The surface this antibody Fv covers on Vibrio acyl carrier protein is made of helices and their adjoining loops. It is rich in acidic side chains, with a small hydrophobic patch and a loop carrying neighbouring arginines. All structures and binding effects described here are computed, not measured.

Target sequence: MNDSQVFQLIKDAMVELFELDPNDVVLDAHIVDDLELDSIDAVDLIVHLQRQTDIKIKPEEFKSVRRVEDIVAVVLSLVETAEA

Starting antibody: VH: EVQLQESGPSLVKPSQTLSLTCSVTGDSVTSGEWSWIRKFPGNKLEYMGYIESDGSTLYHPSLKSRISITRDTSKNQHYLQLSSVTTEDTATYYCANRGLAYWGEGTLVTVSA VL: DIVLTQSPATLSVTPGDSVSLSCRASQSVHFILHWYQQKSHESPRLLIKYANELESGIPSRFSGSGSGTDFTLSINSVETEDFGMYFCQQSVDHLFTFGGGTKLEIK

Predicted structure:
């Protein structure tokens, strides 16, 4: 998967799971302040992404996540490791 | 439109605390995330840290023991304090938003005996 | 620390030339790399975000490309106002780092 495919995957997941406006799910959007999501939502997102990618995502990898771009970076790193 | 302006002393003596103010217009300090960056002689840029909308901070590890970033929401200002300065802290200091799209004009601080 | 290495350190050109500036990262930053211009006595100005997204108000003669560890800023037909310093910056982790810069100067 390339960079734009991963971003689109995450964007689609967030829109579907949290009923967000697709236009609000941009790379620099702040998860809490802009998208109004919380720690429960983070767990739901992790579970959803693991089902779609078959990549194991540890909760500690999301501890420093604040913006959509941080989620994309975590997933890209995990995809690169799995495909190696 | 977001505008930022740095203010503070241009000369600080070694071992003192450098204190700078960033005044923000066009956005609230509580609604945004704000950063401090410095540019050393020789064009080296260093990201110093930022303050989140909830007031929490993240600092460059090499500065963590000496740096404090705070804010005053009633004045729409945020502040940099850097303790125990040396001549190696001589730099132009900028405030910016976290995305580094809006920068202040910068203020040169010289650390000299 | 993710080290960003820019080359060349200085690029001397005539207005109208097309140029490419290089930024290389010590480890993958994916596409999360940004480009800045800084002219004398001015603050840095964001040109390109996320490797190839042109910032609003930036002339279309600027473009960015690359991913992973190798990135390029291109200026098609350099104008006199383009001379100055150019920096790359990564935000893939919270410890943002900048490249050492490329000086674009008139030949």
């Amino acid at each position: 998967m390339n960079d734009s495919q991963v971003f689109q995957l995450i964007k689609d997941a967030m829109v579907e799971l949290f009923e967000l406006d697709p236009n609000d799910v941009v790379l620099d959007a702040h998860i809490v302040d802009d998208l109004e999501l919380d720690s429960i939502d983070a767990v739901d997102l992790i579970v959803h992404l693991q089902r779609q990618t078959d990549i194991k995502i540890k909760p500690e990898e999301f501890k420093s996540v604040r913006r959509v771009e941080d989620i994309v970076a975590v997933v890209l790193s995990l995809v690169e490791t799995a495909e190696a | 439109e977001v505008q930022l302006q740095e203010s503070g002393p241009s000369l600080v003596k070694p071992s003192q605390t450098l204190s700078l103010t960033c005044s923000v217009t066009g956005d609230s300090v509580t609604s945004g995330e704000w950063s401090w960056i410095r540019k050393f002689p020789g064009n080296k840029l260093e990201y110093m840290g930022y303050i989140e909308s909830d007031g929490s901070t993240l600092y460059h590890p090499s500065l963590k023991s000496r740096i404090s970033i705070t804010r005053d929401t009633s004045k729409n200002q945020h502040y940099l304090q850097l303790s125990s300065v040396t001549t190696e802290d001589t730099a132009t200091y900028y405030c910016a938003n976290r995305g580094l799209a809006y920068w202040g004009e910068g203020t040169l601080v010289t650390v000299s005996a | 620390d993710i080290v960003l290495t820019q080359s060349p350190a200085t690029l001397s050109v005539t207005p109208g030339d097309s140029v490419s500036l290089s930024c290389r990262a010590s480890q993958s930053v994916h596409f999360i790399l940004h480009w800045y211009q800084q002219k004398s006595h001015e603050s840095p100005r964001l040109l390109i975000k996320y490797a190839n997204e042109l910032e609003s108000g930036i002339p279309s003669r600027f473009s960015g490309s690359g991913s992973g560890t190798d990135f390029t800023l291109s200026i098609n037909s350099v104008e006199t106002e383009d001379f100055g310093m150019y920096f790359c910056q990564q935000s893939v982790d919270h410890l943002f780092t900048f490249g050492g810069g490329t000086k674009l100067e008139i030949k």

Antibody residues are marked HC (heavy chain) or LC (light chain), and unmarked residues belong to the target. Numbering runs sequentially along each chain rather than following an antibody scheme.

The first design changes LC Ser28 to Thr and LC Ile32 to Leu, both in CDR-L1. The serine only grazes Glu80, and the isoleucine Glu69 and Ala73. The binder with these mutations is predicted to outbind the starting antibody, and both are kept. The new side chains make the same faint contacts, while LC His94 trades a hydrogen bond to the Ser64 backbone for one to Asp70. These contacts do not clearly explain the gain.

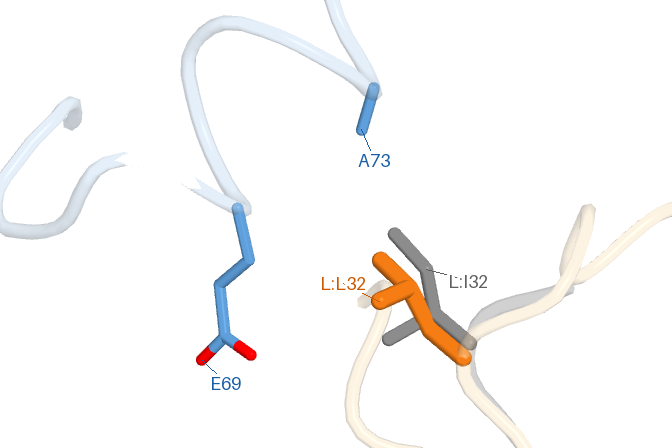
LC Ile32 to Leu, with the old side chain in gray, the new one in orange, and target Glu69 and Ala73 in blue. Here and below, any dashes link polar atoms that lie close in one sampled model; the text counts only contacts that most of the models share.

Next come HC Ser53 to Ile and LC Phe31 to Ile. The serine hydrogen-bonds to Asp33, and the phenylalanine lies against Asp3, Leu27, Val72 and Leu76. Engineered into the best design so far, the mutations are predicted to loosen binding greatly. The complex cannot be modelled reliably, so any reason is tentative, but isoleucine offers neither serine's hydroxyl nor phenylalanine's broad, flat face.

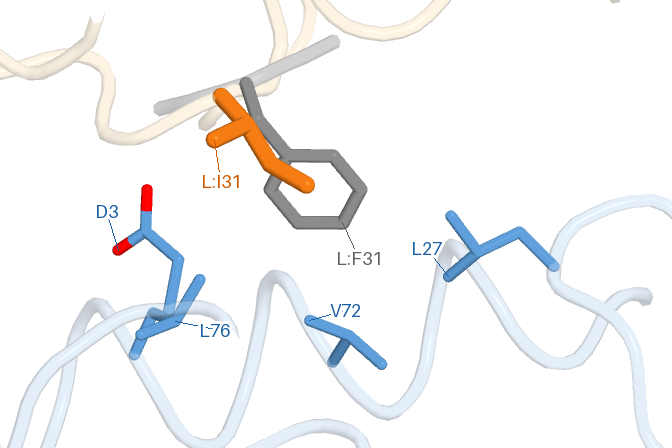
LC Phe31 to Ile, beside Asp3, Leu27, Val72 and Leu76.

HC Tyr50 to Asn is paired with LC Ser91 to Arg. The tyrosine has no lasting contact with the target, and the serine just reaches Glu69. In the prediction, the antibody now binds far more readily, and both mutations are carried forward. HC Asn50 hydrogen-bonds to Arg66, and LC Arg91 forms a salt bridge with Glu69. These interactions probably outweigh the cost of bringing a positive charge near Arg67.

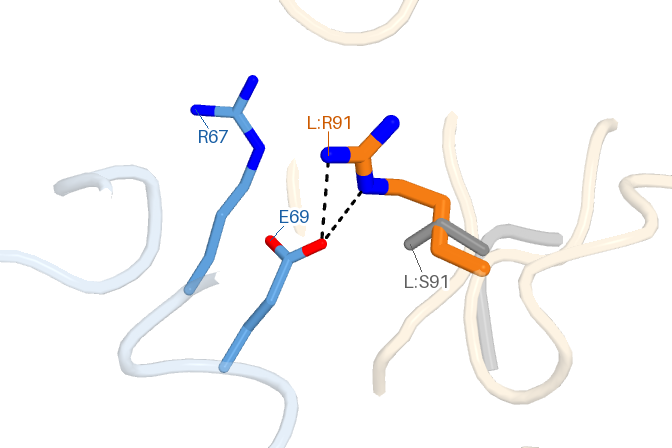
LC Ser91 to Arg, beside Arg67 and Glu69.

The next design changes HC Gly99, which brushes Arg67, to Ala, and LC Arg91, the new partner of Glu69, to His. Judged against the best design so far, its predicted hold is much looser. HC Ala99 grazes Asp28, and LC His91 hydrogen-bonds to Glu69. Histidine, shorter and mostly neutral, is probably a poor substitute for arginine here, though the alanine may also contribute.

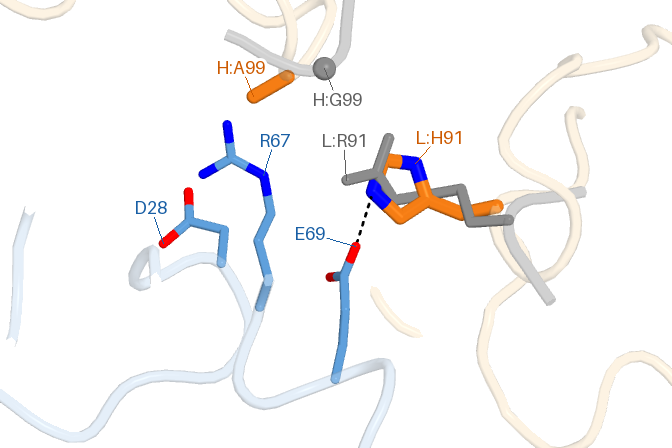
LC Arg91 to His and HC Gly99 to Ala, with Asp28, Arg67 and Glu69.

HC Glu33 forms a salt bridge with Arg67, the residue that HC Gly99 skims. After HC Glu33 to Lys and HC Gly99 to Leu, the antibody is expected to bind far more loosely. No dependable arrangement of the complex emerges. Lysine may repel Arg67, and leucine may crowd a spot where glycine fits.

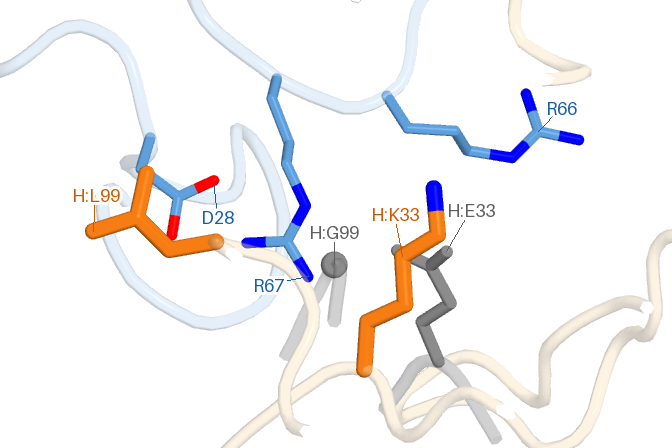
HC Glu33 to Lys and HC Gly99 to Leu, with Asp28, Arg66 and Arg67.

LC Leu32 to Arg comes with LC Tyr50 to Lys. The leucine now rests on Ala73, while the tyrosine lies against Leu27 and Glu69 and hydrogen-bonds to Glu69 and the Asp28 backbone. This binder is predicted to underperform the best design so far by a wide margin. Its placement is uncertain, but positive charge near an acidic surface seems unable to replace a close fit.

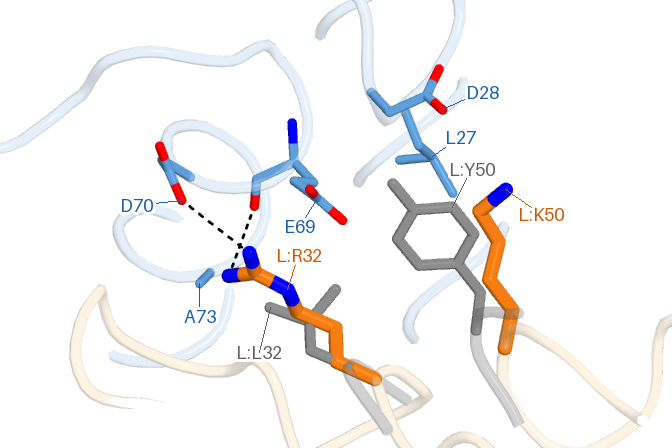
LC Leu32 to Arg and LC Tyr50 to Lys, with Leu27, Asp28, Glu69 and Ala73.

HC Ser53 to Thr and LC Arg91 to Ser alter the residues that hydrogen-bond to Asp33 and pair with Glu69, respectively. Built into the best design so far, they sharply weaken modelled binding. HC Thr53 keeps the hydrogen bond and adds packing against Asp33, but LC Ser91 hardly reaches Glu69. The lost salt bridge is the likelier cause.

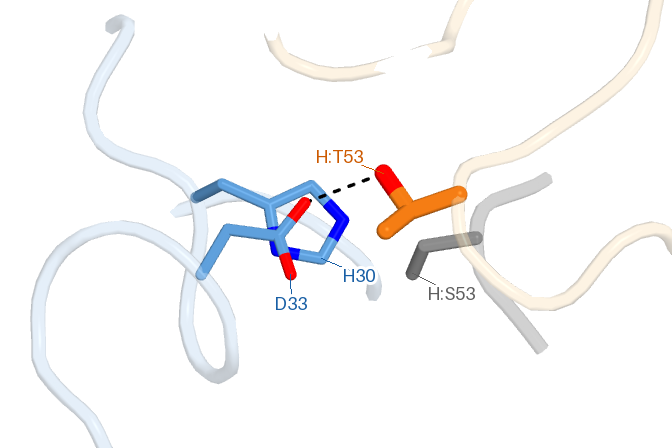
HC Ser53 to Thr, beside His30 and Asp33.

LC Phe31 to Ile returns, this time with LC His94 to Asp. The phenylalanine covers Asp3, Leu27, Val72 and Leu76, and the histidine touches Ser64 and Arg66 and hydrogen-bonds to Asp70. The antibody is now predicted to bind much less readily. Without a trustworthy structure, the plausible explanations are poorer coverage of the hydrophobic patch and repulsion between the new aspartate and Asp70.

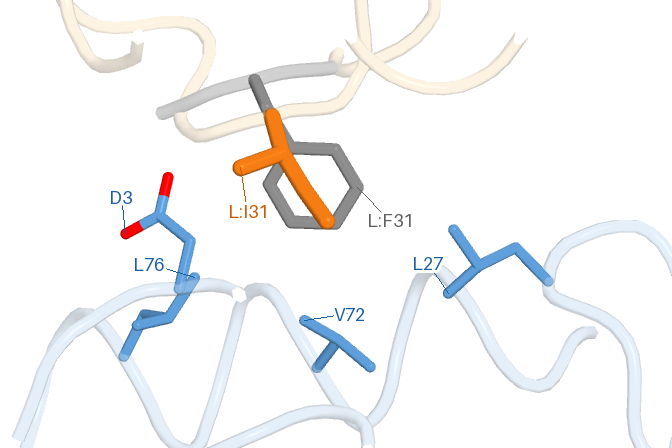
LC Phe31 to Ile, with Asp3, Leu27, Val72 and Leu76 around it.

The following design makes LC His30 to Phe and LC Phe31 to Tyr. The histidine sits against Ala73 and Leu76 and hydrogen-bonds to Ser77 and Glu80, next to the patch under LC Phe31. Compared with the best design so far, the variant's computed grip is looser. LC Phe30 retains only Leu76, and LC Tyr31 only Asp3. The lost hydrogen bonds may matter, and tyrosine's hydroxyl may be unwelcome among Leu27, Val72 and Leu76.

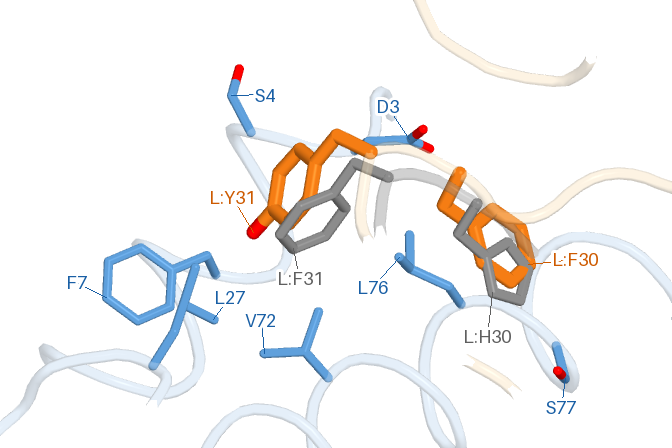
LC Phe31 to Tyr and LC His30 to Phe, with Asp3, Leu27, Val72, Leu76 and Ser77.

HC Glu52 hydrogen-bonds to His30 and forms a salt bridge with Arg66, while LC Tyr50 engages Leu27, Asp28 and Glu69. After HC Glu52 to Asp and LC Tyr50 to Met, binding is expected to be far weaker. HC Asp52 preserves the glutamate's contacts. LC Met50 still lies against Leu27 and Glu69 but loses the hydrogen bonds, which suggests that packing alone is insufficient there.

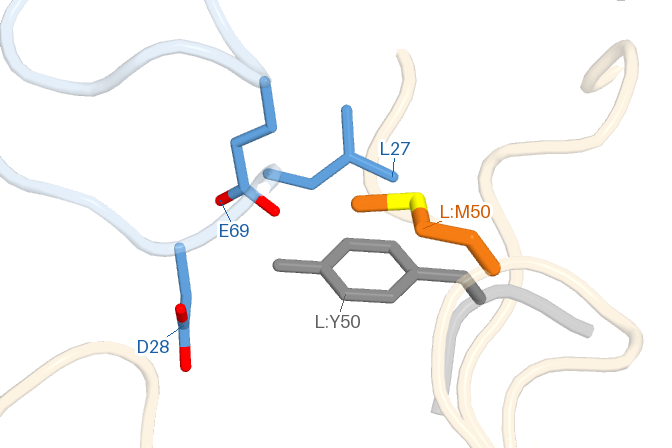
LC Tyr50 to Met, beside Leu27, Asp28 and Glu69.

HC Gly32 to Tyr is combined with LC His94 to Trp. The glycine scarcely meets Asp33, and the histidine contacts Ser64, Arg66 and Asp70. The resulting antibody is predicted to outbind the best design so far, and both mutations stay. HC Tyr32 lies across His30, Asp33 and Asp34, hydrogen-bonding to Asp34 and, through its own backbone, to Asp33. LC Trp94 touches only Ser64. Elsewhere, LC Lys49 gains a salt bridge with Asp28, LC Phe31 leaves Leu76, and LC His30 shifts its hydrogen bonding from Ser77 and Glu80 to Asp3. The tyrosine's added reach is a plausible source of the gain, though neither mutation is tested alone.

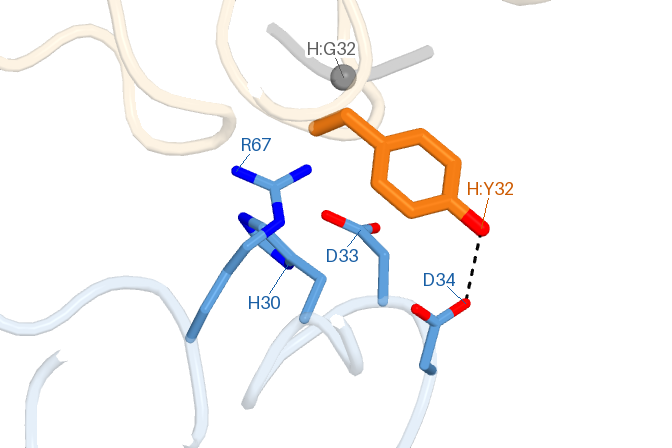
HC Gly32 to Tyr, with His30, Asp33, Asp34 and Arg67.

Next are HC Glu33 to Tyr, at the salt bridge with Arg67, and LC Trp94 to Leu, at the contact with Ser64. Introduced into the best design so far, they loosen predicted binding considerably. LC Leu94 still meets Ser64, and HC Tyr33 leans on Arg67 without balancing its charge. That loss, along with the bridge from LC Lys49 to Asp28, may outweigh a new bridge from HC Arg98 to Asp34.

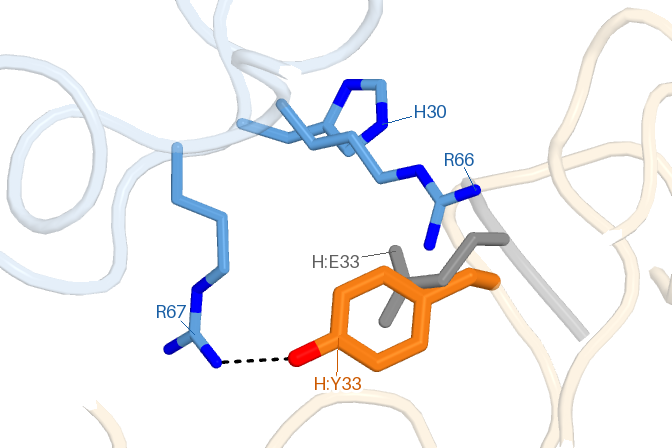
HC Glu33 to Tyr, beside His30, Arg66 and Arg67.

Another design carries HC Gly99 to Trp and LC Tyr50 to Asn. The glycine skims Arg67, and the tyrosine now both packs against and hydrogen-bonds to Leu27, Asp28 and Glu69. The antibody is computed to bind far less readily. It finds no convincing position on the target, perhaps because asparagine is too short to span those residues or tryptophan too bulky for the glycine's place.

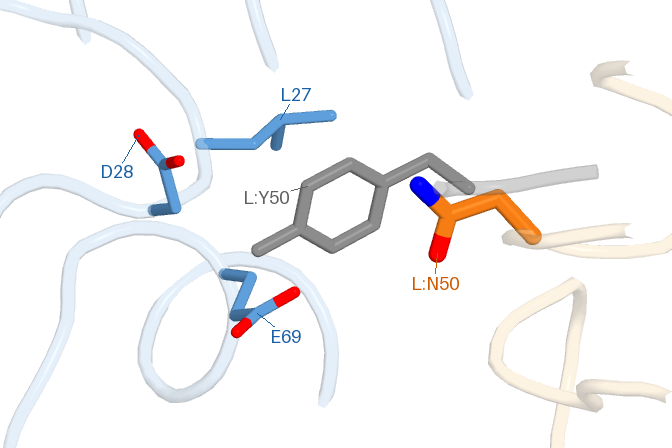
LC Tyr50 to Asn, beside Leu27, Asp28 and Glu69.

HC Arg98 to Ser is tried with LC His30 to Leu. The arginine only brushes Arg67, while the histidine hydrogen-bonds to Asp3 and rests on Leu76. Against the best design so far, this variant's predicted hold is much weaker. HC Ser98 hydrogen-bonds to Arg67, and LC Leu30 contacts Ala73 and Leu76 but gives up Asp3. HC Tyr32 also loses its hydrogen bonds, so the cost may be spread over both chains.

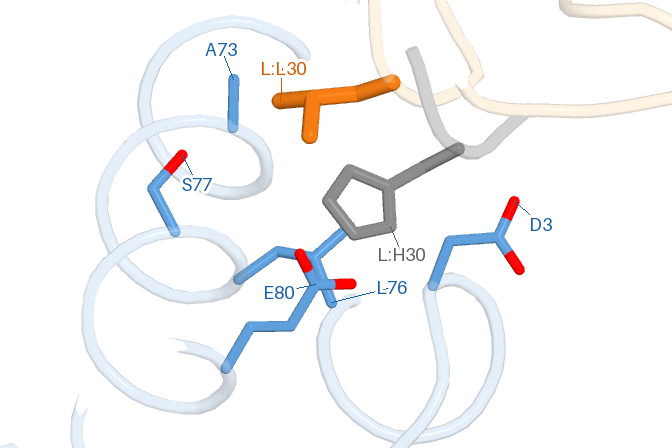
LC His30 to Leu, with Asp3, Ala73, Leu76, Ser77 and Glu80.

HC Asn50 hydrogen-bonds to Arg66, and HC Arg98 sits at the edge of Arg67. After HC Asn50 to Gly and HC Arg98 to Lys, the antibody is expected to bind much more loosely. HC Gly50 makes no stable contact, HC Lys98 only grazes Asp28 and Arg67, and HC Tyr32 slips off His30 and Asp33. Glycine removes the bond to Arg66 and may also leave CDR-H2 less well supported.

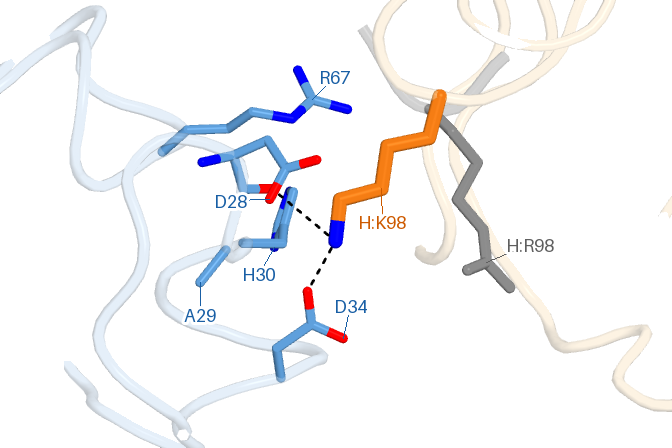
HC Arg98 to Lys, with Asp28, His30, Asp34 and Arg67.

HC Asn50 to Tyr and LC Arg91 to Ser restore the starting residues at positions that engage Arg66 and Glu69. This binder is predicted to fall well short of the best design so far. Its contacts cannot be assigned with confidence, but the result agrees with the earlier large gain from the opposite pair of mutations.

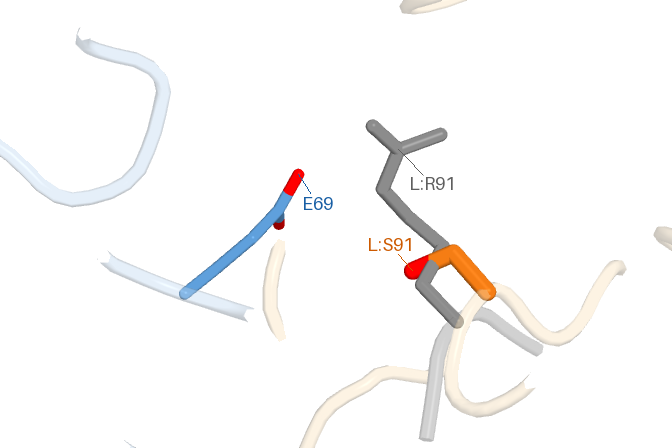
LC Arg91 to Ser, beside Glu69.

HC Leu58 to Ile is paired with LC His30 to Leu. HC Leu58 lies against Ser64 and Arg66, and LC His30 engages Asp3 and Leu76. Engineered into the best design so far, the mutations greatly loosen computed binding. HC Ile58 hardly reaches Arg66, LC Leu30 again meets Ala73 and Leu76 without bonding to Asp3, and HC Tyr32 loses His30 and Asp33. Isoleucine's different branching and the missing hydrogen bond could both contribute.

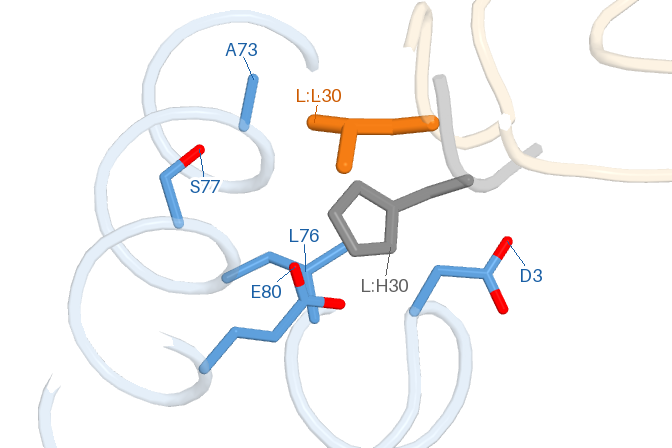
LC His30 to Leu, beside Asp3, Ala73, Leu76, Ser77 and Glu80.

The best design overall carries HC Gly32 to Tyr, HC Tyr50 to Asn, LC Ser28 to Thr, LC Ile32 to Leu, LC Ser91 to Arg and LC His94 to Trp. It is predicted to bind far better than the starting antibody, and its interface is modelled with confidence.

Its sequence: VH: EVQLQESGPSLVKPSQTLSLTCSVTGDSVTSYEWSWIRKFPGNKLEYMGNIESDGSTLYHPSLKSRISITRDTSKNQHYLQLSSVTTEDTATYYCANRGLAYWGEGTLVTVSA VL: DIVLTQSPATLSVTPGDSVSLSCRASQTVHFLLHWYQQKSHESPRLLIKYANELESGIPSRFSGSGSGTDFTLSINSVETEDFGMYFCQQRVDWLFTFGGGTKLEIK

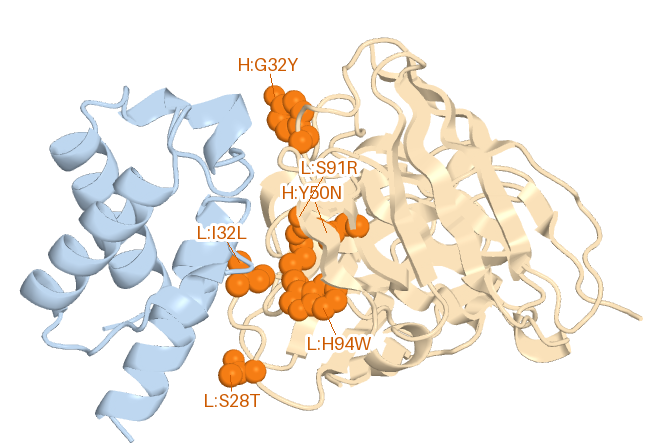
The whole final complex, with the target in pale blue, the antibody in pale orange, and side chains that differ from the start as orange spheres.

The predictions favor matching this target's charges locally: arginine at LC 91 for Glu69, lysine at LC 49 for Asp28, and acidic residues at HC 33 and HC 52 for Arg67 and Arg66. Arg66 also takes a hydrogen bond from HC Asn50 and packing from HC Leu58. They favor tyrosines that both pack and hydrogen-bond, at LC 50 against Leu27, Asp28 and Glu69, and at HC 32 against His30, Asp33 and Asp34. Phenylalanine at LC 31 suits the hydrophobic patch, histidine at LC 30 its polar rim, and a small hydroxyl-bearing residue at HC 53 suits Asp33.

Because the mutations come in pairs, each single-position preference is an inference. With that caution, the predictions argue against breaking the salt bridges, replacing hydrogen-bonding residues with purely hydrophobic ones, removing the rings at LC 31 and LC 50, or enlarging HC Gly99.